# Side-chain swaps in a minibinder against a bacterial cobalamin-dependent protein

Target, a bacterial cobalamin-dependent protein or one domain of it: MKSQTLRLVNQLLSGNQDSAWDIVEEALQKGASSLDIYESLLTPAMYYIGTLWEKNIVTVADEHVATTTCDYVLTRYGFYKEMTSESKKEYGKVMLFCLEEEQHFIGLKMVSLLFEEHGFDTRFLGADLPKEAAEVMAKDWQPDIVALSASISYHLDQLPQYVNMLEDLNPKPITLVGGRLIATNHVASTILEKAKQMPSLNELNEWLLRYKKGVDIHVDA

Starting binder, 63 residues: VSERRRRELFAAAAAVFRAAEANGDSDPILLEFLDLLEGFSGDSEEDIERFLEEAEELADRLR

A model of the two together, with the target as the first chain:
């Protein structure tokens, strides 16, 4: 998987959509699961690209090319999964967005695809969503779960505003928070008494399996 | 890091990626490149020169 990841970094930075997809397809032919694709291939590739950018080896434009190319690959993977599985969207509605000024949406798109694989009806709102817009959509669509993403560079006072807004909704959704914000900010941990932290897709997958058991038990009882 | 040095650093990294793409037996060299990248800070001219030299050596091992 590490050599495939570095080959993928090259294709992402070059904007080579078909070649980047061929690497994902190669992994699928070798029996890779969705979690293998997300956690062992795409996530590390994007982390290495971020490292190259932080170390001033690539430009912001190079990083944008890589992000756009990765977005293509994920979209194509989503269609691949939709065509090869039956999903009745029976486990509820999930609204997903990145907080205002948060532009890094690739991780949340993988979260969205994982929810779809688990039989949820998703609405992916993308990056940089103001609180007021999130509130309007949440009131209108009434999701059962809201998954939001923030990075360590985000202001501490913005996350509580979103979480408190979601807590005040009726019906109240389950709020999930992803990203590195929680691991590196002790103040944010007190806010997470109201929201569930999901530090990885593996932990999210385990949580979803337990959540679905709770739904199945209530239906059977 | 100046714009000229950034372009040199990127060119060196790209050379490793291109050499690895052309050579099916590239995994050990790519792992060495990852170690080089993790150790790179760009805080001094000496650090930049070491990165450029080691990246070129890695790319040459594939040729």
């Amino acid at each position: 998987m590490k050599s495939q990841t570095l080959r993928l970094v090259n294709q992402l930075l070059s904007g080579n959509q078909d070649s980047a997809w061929d690497i994902v397809e190669e992994a699928l032919q070798k029996g890779a699961s969705s979690l293998d694709i997300y956690e062992s291939l795409l996530t590390p590739a994007m982390y290495y690209i971020g490292t190259l950018w932080e170390k001033n080896i690539v430009t912001v434009a190079d990083e944008h090319v890589a992000t756009t190319t990765c977005d293509y690959v994920l979209t194509r993977y989503g269609f691949y999964k939709e065509m090869t599985s039956e999903s009745k969207k029976e486990y509820g509605k999930v609204m997903l967005f990145c907080l205002e000024e948060e532009q890094h949406f690739i991780g949340l798109k993988m979260v969205s695809l994982l929810f779809e694989e688990h039989g949820f009806d998703t609405r992916f709102l993308g990056a940089d969503l103001p609180k007021e817009a999130a509130e309007v959509m949440a009131k209108d669509w009434q999701p059962d779960i809201v998954a939001l993403s923030a990075s360590i560079s985000y202001h501490l006072d913005q996350l509580p505003q979103y979480v408190n807004m979601l807590e005040d909704l009726n019906p109240k959704p389950i709020t999930l928070v992803g990203g590195r914000l929680i691991a590196t900010n002790h103040v944010a941990s007190t806010i997470l008494e109201k929201a569930k932290q999901m530090p990885s897709l593996n932990e999210l997958n385990e949580w979803l399996l337990r959540y679905k058991k709770g739904v199945d038990i209530h239906v059977d009882a | 890091v100046s714009e000229r040095r950034r372009r040199e650093l990127f060119a060196a990294a790209a050379a490793v990626f291109r050499a690895a793409e052309a050579n099916g037996d590239s995994d050990p060299i790519l792992l060495e490149f990852l170690d080089l990248l993790e150790g790179f800070s760009g805080d001094s001219e000496e650090d930049i020169e070491r990165f450029l030299e080691e990246a070129e050596e890695l790319a040459d091992r594939l040729r």

The site includes the target's N-terminal helix, with Ser3, Leu6, Val9 and Asn10, a helical stretch carrying Tyr48, Leu52 and Lys55, and the loop from Asn56 to Thr59. The binder meets it mainly through its first two helices.

Every structure and binding effect here comes from computer prediction, with nothing measured. Each mutant is built on and compared with the template, meaning the best design so far.

## Arginine 6 to phenylalanine, glutamate 38 to aspartate, phenylalanine 40 to glutamine

With these swaps, predicted affinity decreases. In the template, binder Arg6 (first helix) lies against the target's Asn56, Ile57 and Thr59, while binder Glu38 (second helix) grazes target Lys55. The binder's loop residue Phe40 covers target Lys55 and Ile57. The mutant has no reliable pose, so lost packing on the target's loop is only a plausible explanation.

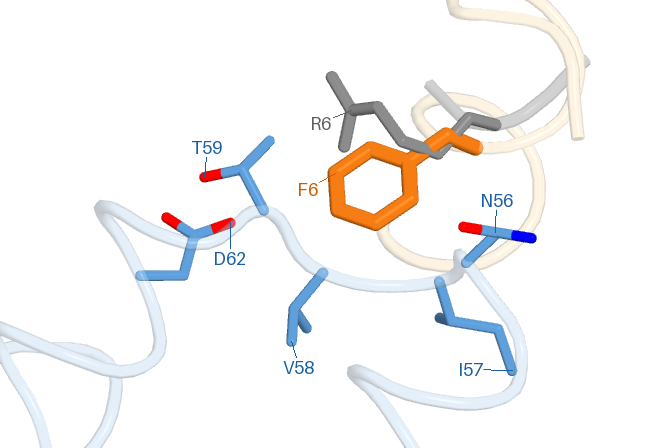
Arginine 6 to phenylalanine, overlaid on the template's pose near target Asn56, Ile57 and Thr59, with the old side chain gray, the new one orange and target residues blue. Only one of the repeated predictions is pictured each time, with dashes for its possible hydrogen bonds; the description keeps to bonds found in a majority of the models.

## Leucine 30 to alanine

According to the prediction, this swap makes the binder far better at holding the target. Leu30, in the binder's second helix, rests on target Ser3 and Leu6. Alanine keeps both and adds target Lys2, while binder Gly24 and Asp27 gain hydrogen bonds to the target's first few residues. The smaller side chain probably lets the two helices sit closer. This mutant becomes the template.

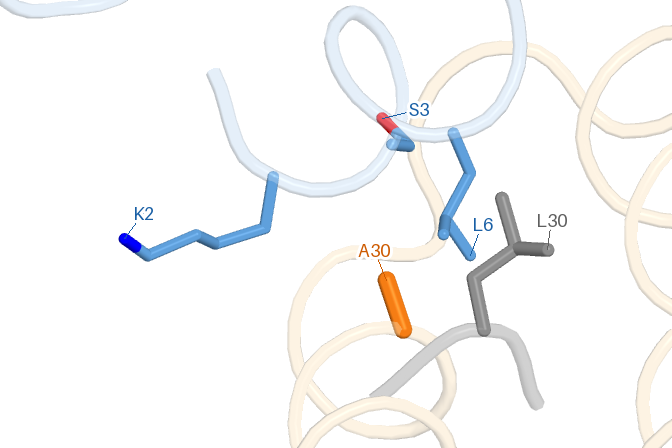
Leucine 30 to alanine, beside target Lys2, Ser3 and Leu6.

## Alanine 13 to threonine, serine 26 to alanine, leucine 31 to glutamate

Once these swaps are in, affinity is expected to be higher. Binder Thr13 (first helix) brushes target Leu52 and Ile57, where alanine had no steady contact. Binder loop position 26 still just grazes target Ser3. Binder Glu31 (second helix) touches target Lys2 less than leucine did, though its charge may suit that neighbor.

Binder Phe17 and Glu38 gain packing, while two of the recent hydrogen bonds disappear. No swap can be credited alone, and all three carry forward.

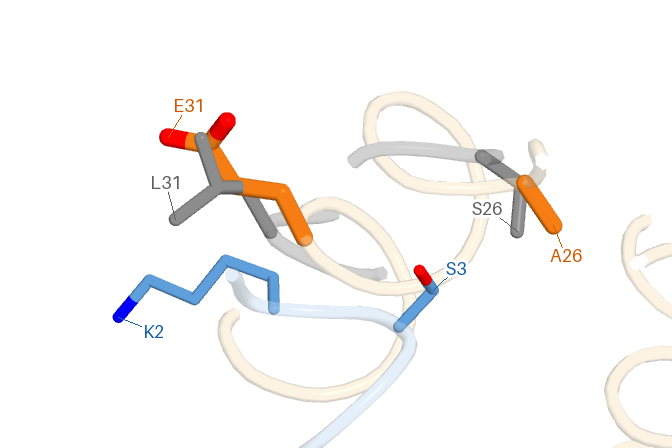
Leucine 31 to glutamate and serine 26 to alanine, near target Lys2 and Ser3.

## Arginine 6 to tyrosine, glutamate 38 to methionine, phenylalanine 40 to isoleucine

With this trio introduced, modelled affinity falls sharply. In the current template, binder Arg6 hydrogen-bonds to the backbone of target Ile57, and binder Glu38 to target Tyr47. Methionine is poorly suited to that bond, and isoleucine offers target Lys55 and Ile57 less surface than the Phe40 ring. Any of these could matter, but the mutant cannot be placed with confidence.

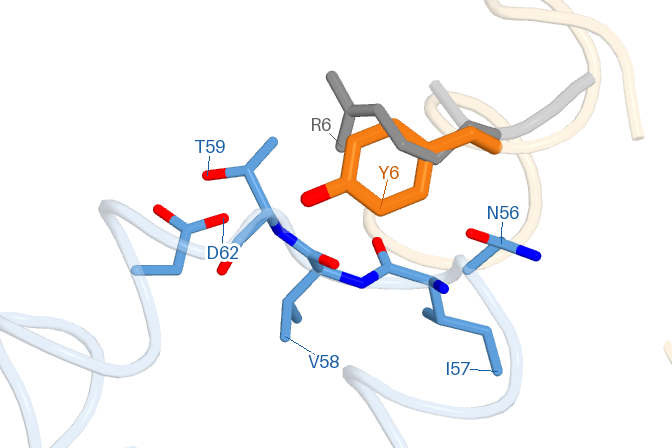
Arginine 6 to tyrosine, overlaid on the template's pose near target Asn56, Ile57 and Thr59.

## Arginine 6 to glutamate, phenylalanine 17 to asparagine, phenylalanine 40 to aspartate

This mutant is predicted to bind much more weakly than the template. Phe17, in the binder's first helix, normally covers target Leu6, Val9, Asn10 and Leu13. No dependable pose emerges, but trading both rings for small polar groups presumably removes much of the hydrophobic contact, and Glu6 cannot donate arginine's hydrogen bond.

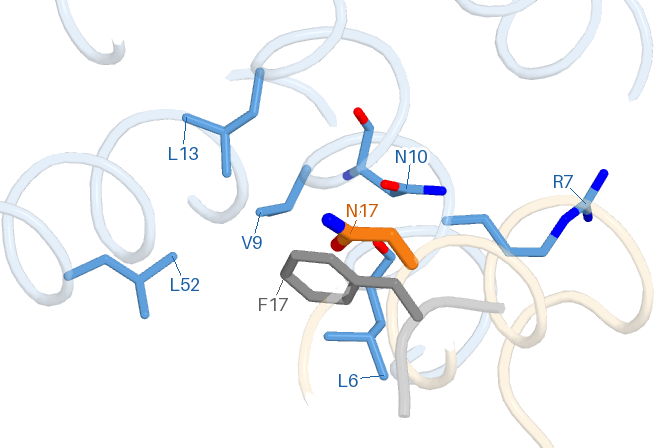
Phenylalanine 17 to asparagine, overlaid on the template's pose near target Leu6, Val9, Asn10 and Leu13.

## Glutamate 21 to leucine, glycine 39 to aspartate

If these swaps are made, binding is likely to be poorer. Binder Glu21 (first helix) sits lightly against target Arg7 and Gln11. Leucine packs on that arginine but gives up the complementary charge, which may be the cost. Binder Asp39 (second helix) only skims target Lys55, as glycine did. Binder Phe17 and Glu38 also lose some packing, so the cause remains uncertain.

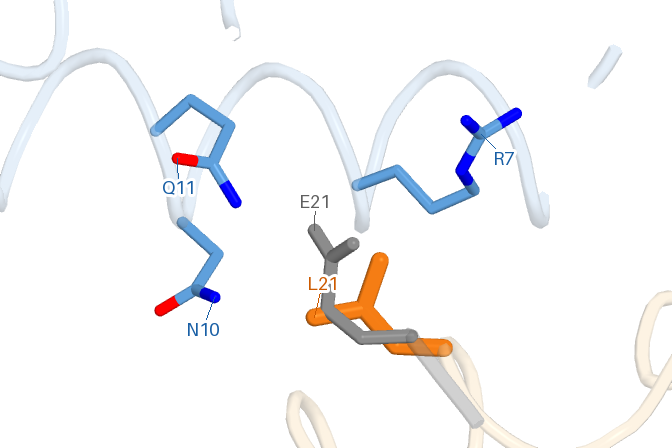
Glutamate 21 to leucine, near target Arg7, Asn10 and Gln11.

## Phenylalanine 17 to glutamine

Predicted affinity after this swap decreases relative to the template. Glutamine reaches the same target residues as the ring, plus Tyr48 and Leu52, but touches them all only lightly. Binder Phe10 also loses its packing on target Ile57. A flexible amide seems a poor substitute for a broad nonpolar face on this largely hydrophobic patch.

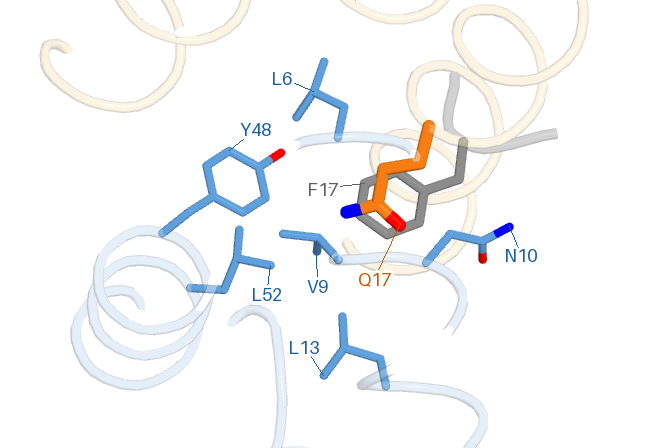
Phenylalanine 17 to glutamine, among target Leu6, Val9, Asn10, Leu13, Tyr48 and Leu52.

## Alanine 26 to leucine, glutamate 31 to lysine, leucine 37 to tryptophan

The prediction has this mutant far worse at holding the target. Leu37, in the binder's second helix, nestles against target Thr51 and Leu52, where tryptophan may be too bulky. Binder Lys31 would put like charge near target Lys2, while position 26 had little contact to lose. These are guesses, since the mutant's placement is unresolved.

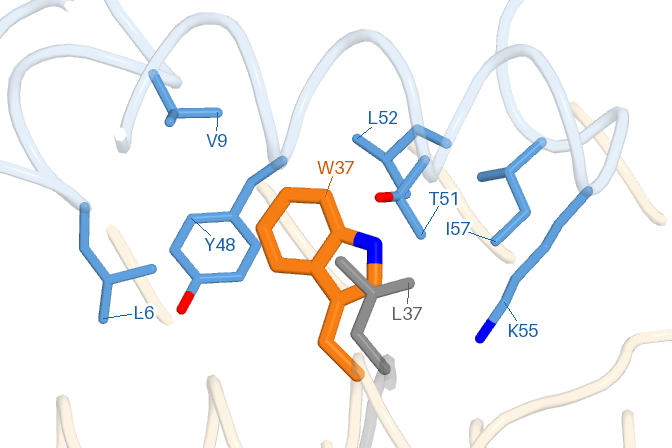
Leucine 37 to tryptophan, near target Tyr48, Thr51, Leu52 and Lys55.

## Arginine 6 to glutamate, alanine 30 to glutamate

Once both glutamates are in, affinity is expected to be much lower. Binder Glu6 makes only glancing contact with the target's loop and lacks the bond to Ile57. Binder Glu30 hydrogen-bonds to target Tyr48 but no longer packs on target Lys2 or Ser3, and binder Asp27 loses a bond to that serine. Both ends of the interface appear to loosen.

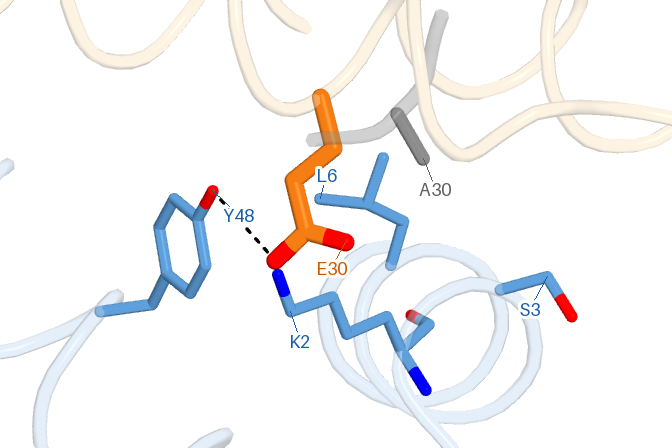
Alanine 30 to glutamate, near target Lys2, Ser3, Leu6 and Tyr48.

## Valine 1 to methionine

With methionine introduced, computed affinity holds about steady. Either residue at the binder's N-terminus leans on target Asn56, so the extra length apparently adds little at this edge. The template keeps valine.

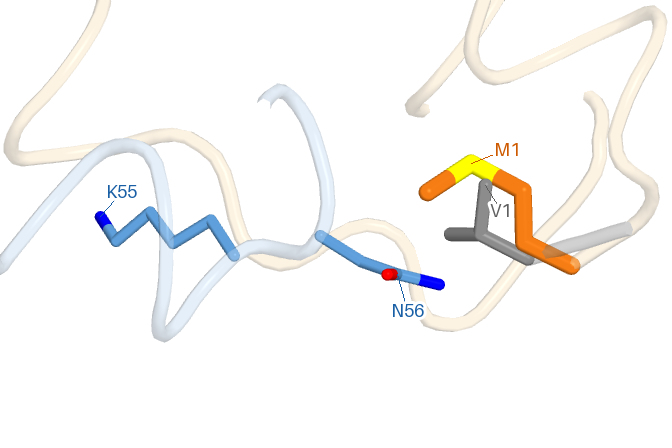
Valine 1 to methionine, near target Lys55 and Asn56.

## Phenylalanine 17 to leucine, glutamate 21 to phenylalanine, alanine 30 to arginine

This mutant is predicted to bind far more weakly than the template. On the binder, Leu17 shrinks the hydrophobic cover over the target's first helix, Phe21 removes the charge near target Arg7, and Arg30 puts a long cation where alanine fitted beside target Lys2. Without a trustworthy pose, their effects cannot be separated.

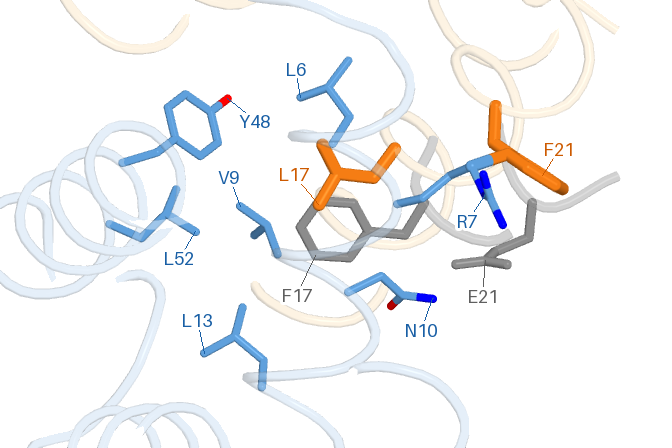
Phenylalanine 17 to leucine and glutamate 21 to phenylalanine, near target Leu6, Arg7, Val9 and Asn10.

## Phenylalanine 17 to asparagine

If this swap is made alone, binding is likely to be much poorer. Asparagine hydrogen-bonds to target Asn10 and Tyr48 but stops packing on target Val9 and Leu13. Binder Glu38 also lets go of target Tyr47. As with glutamine, polar contacts do not seem to repay the loss of the ring.

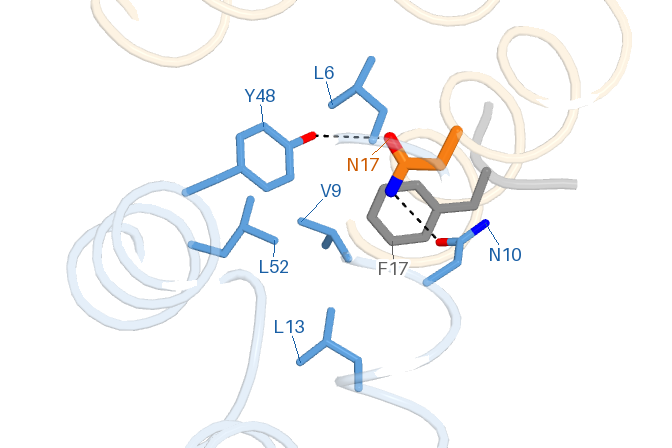
Phenylalanine 17 to asparagine, among target Leu6, Val9, Asn10, Leu13 and Tyr48.

## Leucine 37 to arginine

Modelled affinity following this swap decreases steeply. Leucine supplies nonpolar contact with target Thr51 and Leu52, and its backbone bonds to target Lys55. The mutant has no convincing pose, but a large charged group plausibly fits badly against that leucine and near that lysine.

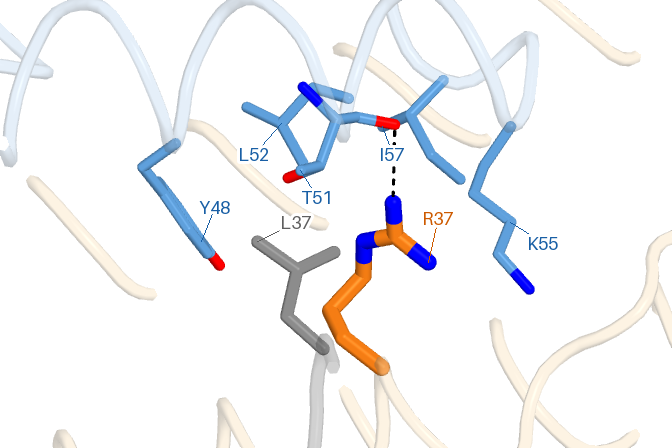
Leucine 37 to arginine, near target Thr51, Leu52 and Lys55.

## Aspartate 27 to methionine, leucine 34 to isoleucine, glutamate 38 to phenylalanine

According to the prediction, these second-helix swaps make the binder much worse at holding the target. Binder Asp27 hydrogen-bonds to target Ser3, including its backbone, whereas methionine finds no steady contact. Binder Ile34 keeps target Tyr48 but loses Lys2. Binder Phe38 packs on target Tyr48 and Thr51 but forfeits the bond to Tyr47. The lost hydrogen bonds are reasonable suspects, though no swap is isolated.

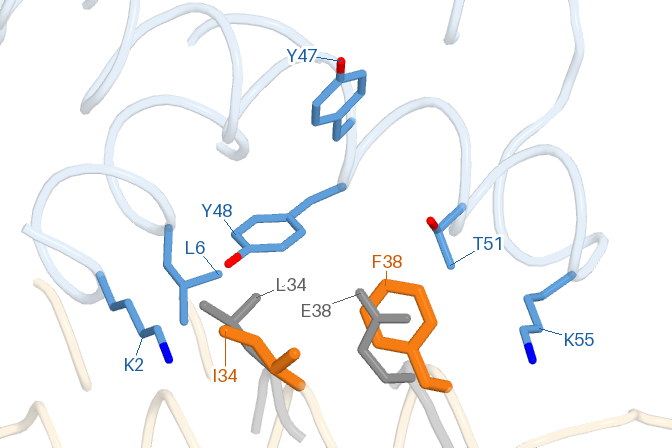
Glutamate 38 to phenylalanine and leucine 34 to isoleucine, near target Lys2, Tyr47, Tyr48 and Thr51.

## Arginine 18 to asparagine, alanine 20 to isoleucine

Once these first-helix swaps are in, affinity is expected to be higher. Binder Ala20 only grazes target Leu6 and Arg7, while isoleucine packs on both and on Ser3. Binder Asn18 brushes target Asn10, where arginine had no lasting contact. Filling the space at position 20 may outweigh some lost packing by binder Phe10, Phe17 and Phe33, but the swaps are only tested together. Both are kept.

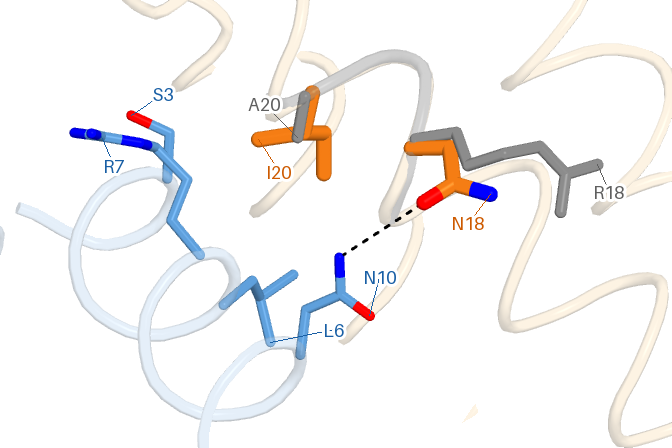
Alanine 20 to isoleucine and arginine 18 to asparagine, near target Ser3, Leu6, Arg7 and Asn10.

## What the target wants from a binder

The best design overall carries Thr13, Asn18, Ile20, Ala26, Ala30 and Glu31. It has a confidently modelled interface and is predicted to bind far better than the start.

Final binder: VSERRRRELFAATAAVFNAIEANGDADPIAEEFLDLLEGFSGDSEEDIERFLEEAEELADRLR

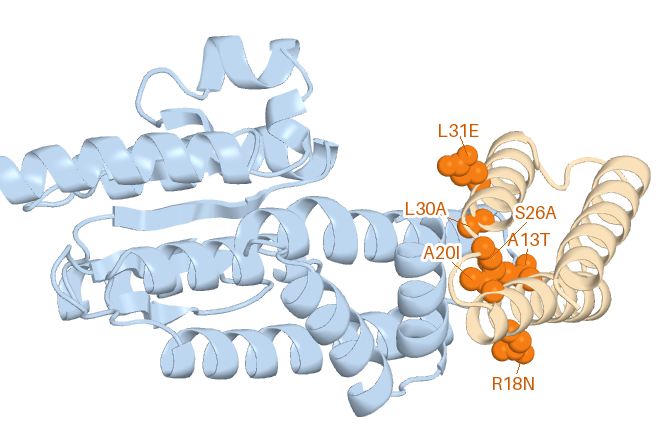
The final complex, with the target pale blue, the binder pale orange and side chains that differ from the start as orange spheres.

Single swaps give the clearest guidance. The predictions favor a binder with phenylalanine at 17 over the target's Leu6 and Val9, leucine at 37 against its Thr51 and Leu52, and a small alanine at 30 beside its N-terminus. They disfavor polar amides at 17, arginine at 37 and leucine's bulk at 30.

Combined swaps support the rest less directly. On the target's first helix, the predictions favor binder Ile20 for packing, Asp27 for hydrogen bonds to target Ser3, and Glu21, which forms a salt bridge with target Arg7 in the final model. Around the target's Lys55 and Ile57, they favor keeping binder Arg6, Glu38 and Phe40. Every mutant that replaces one of those three, or puts a long charged side chain at 30, is predicted to bind less well.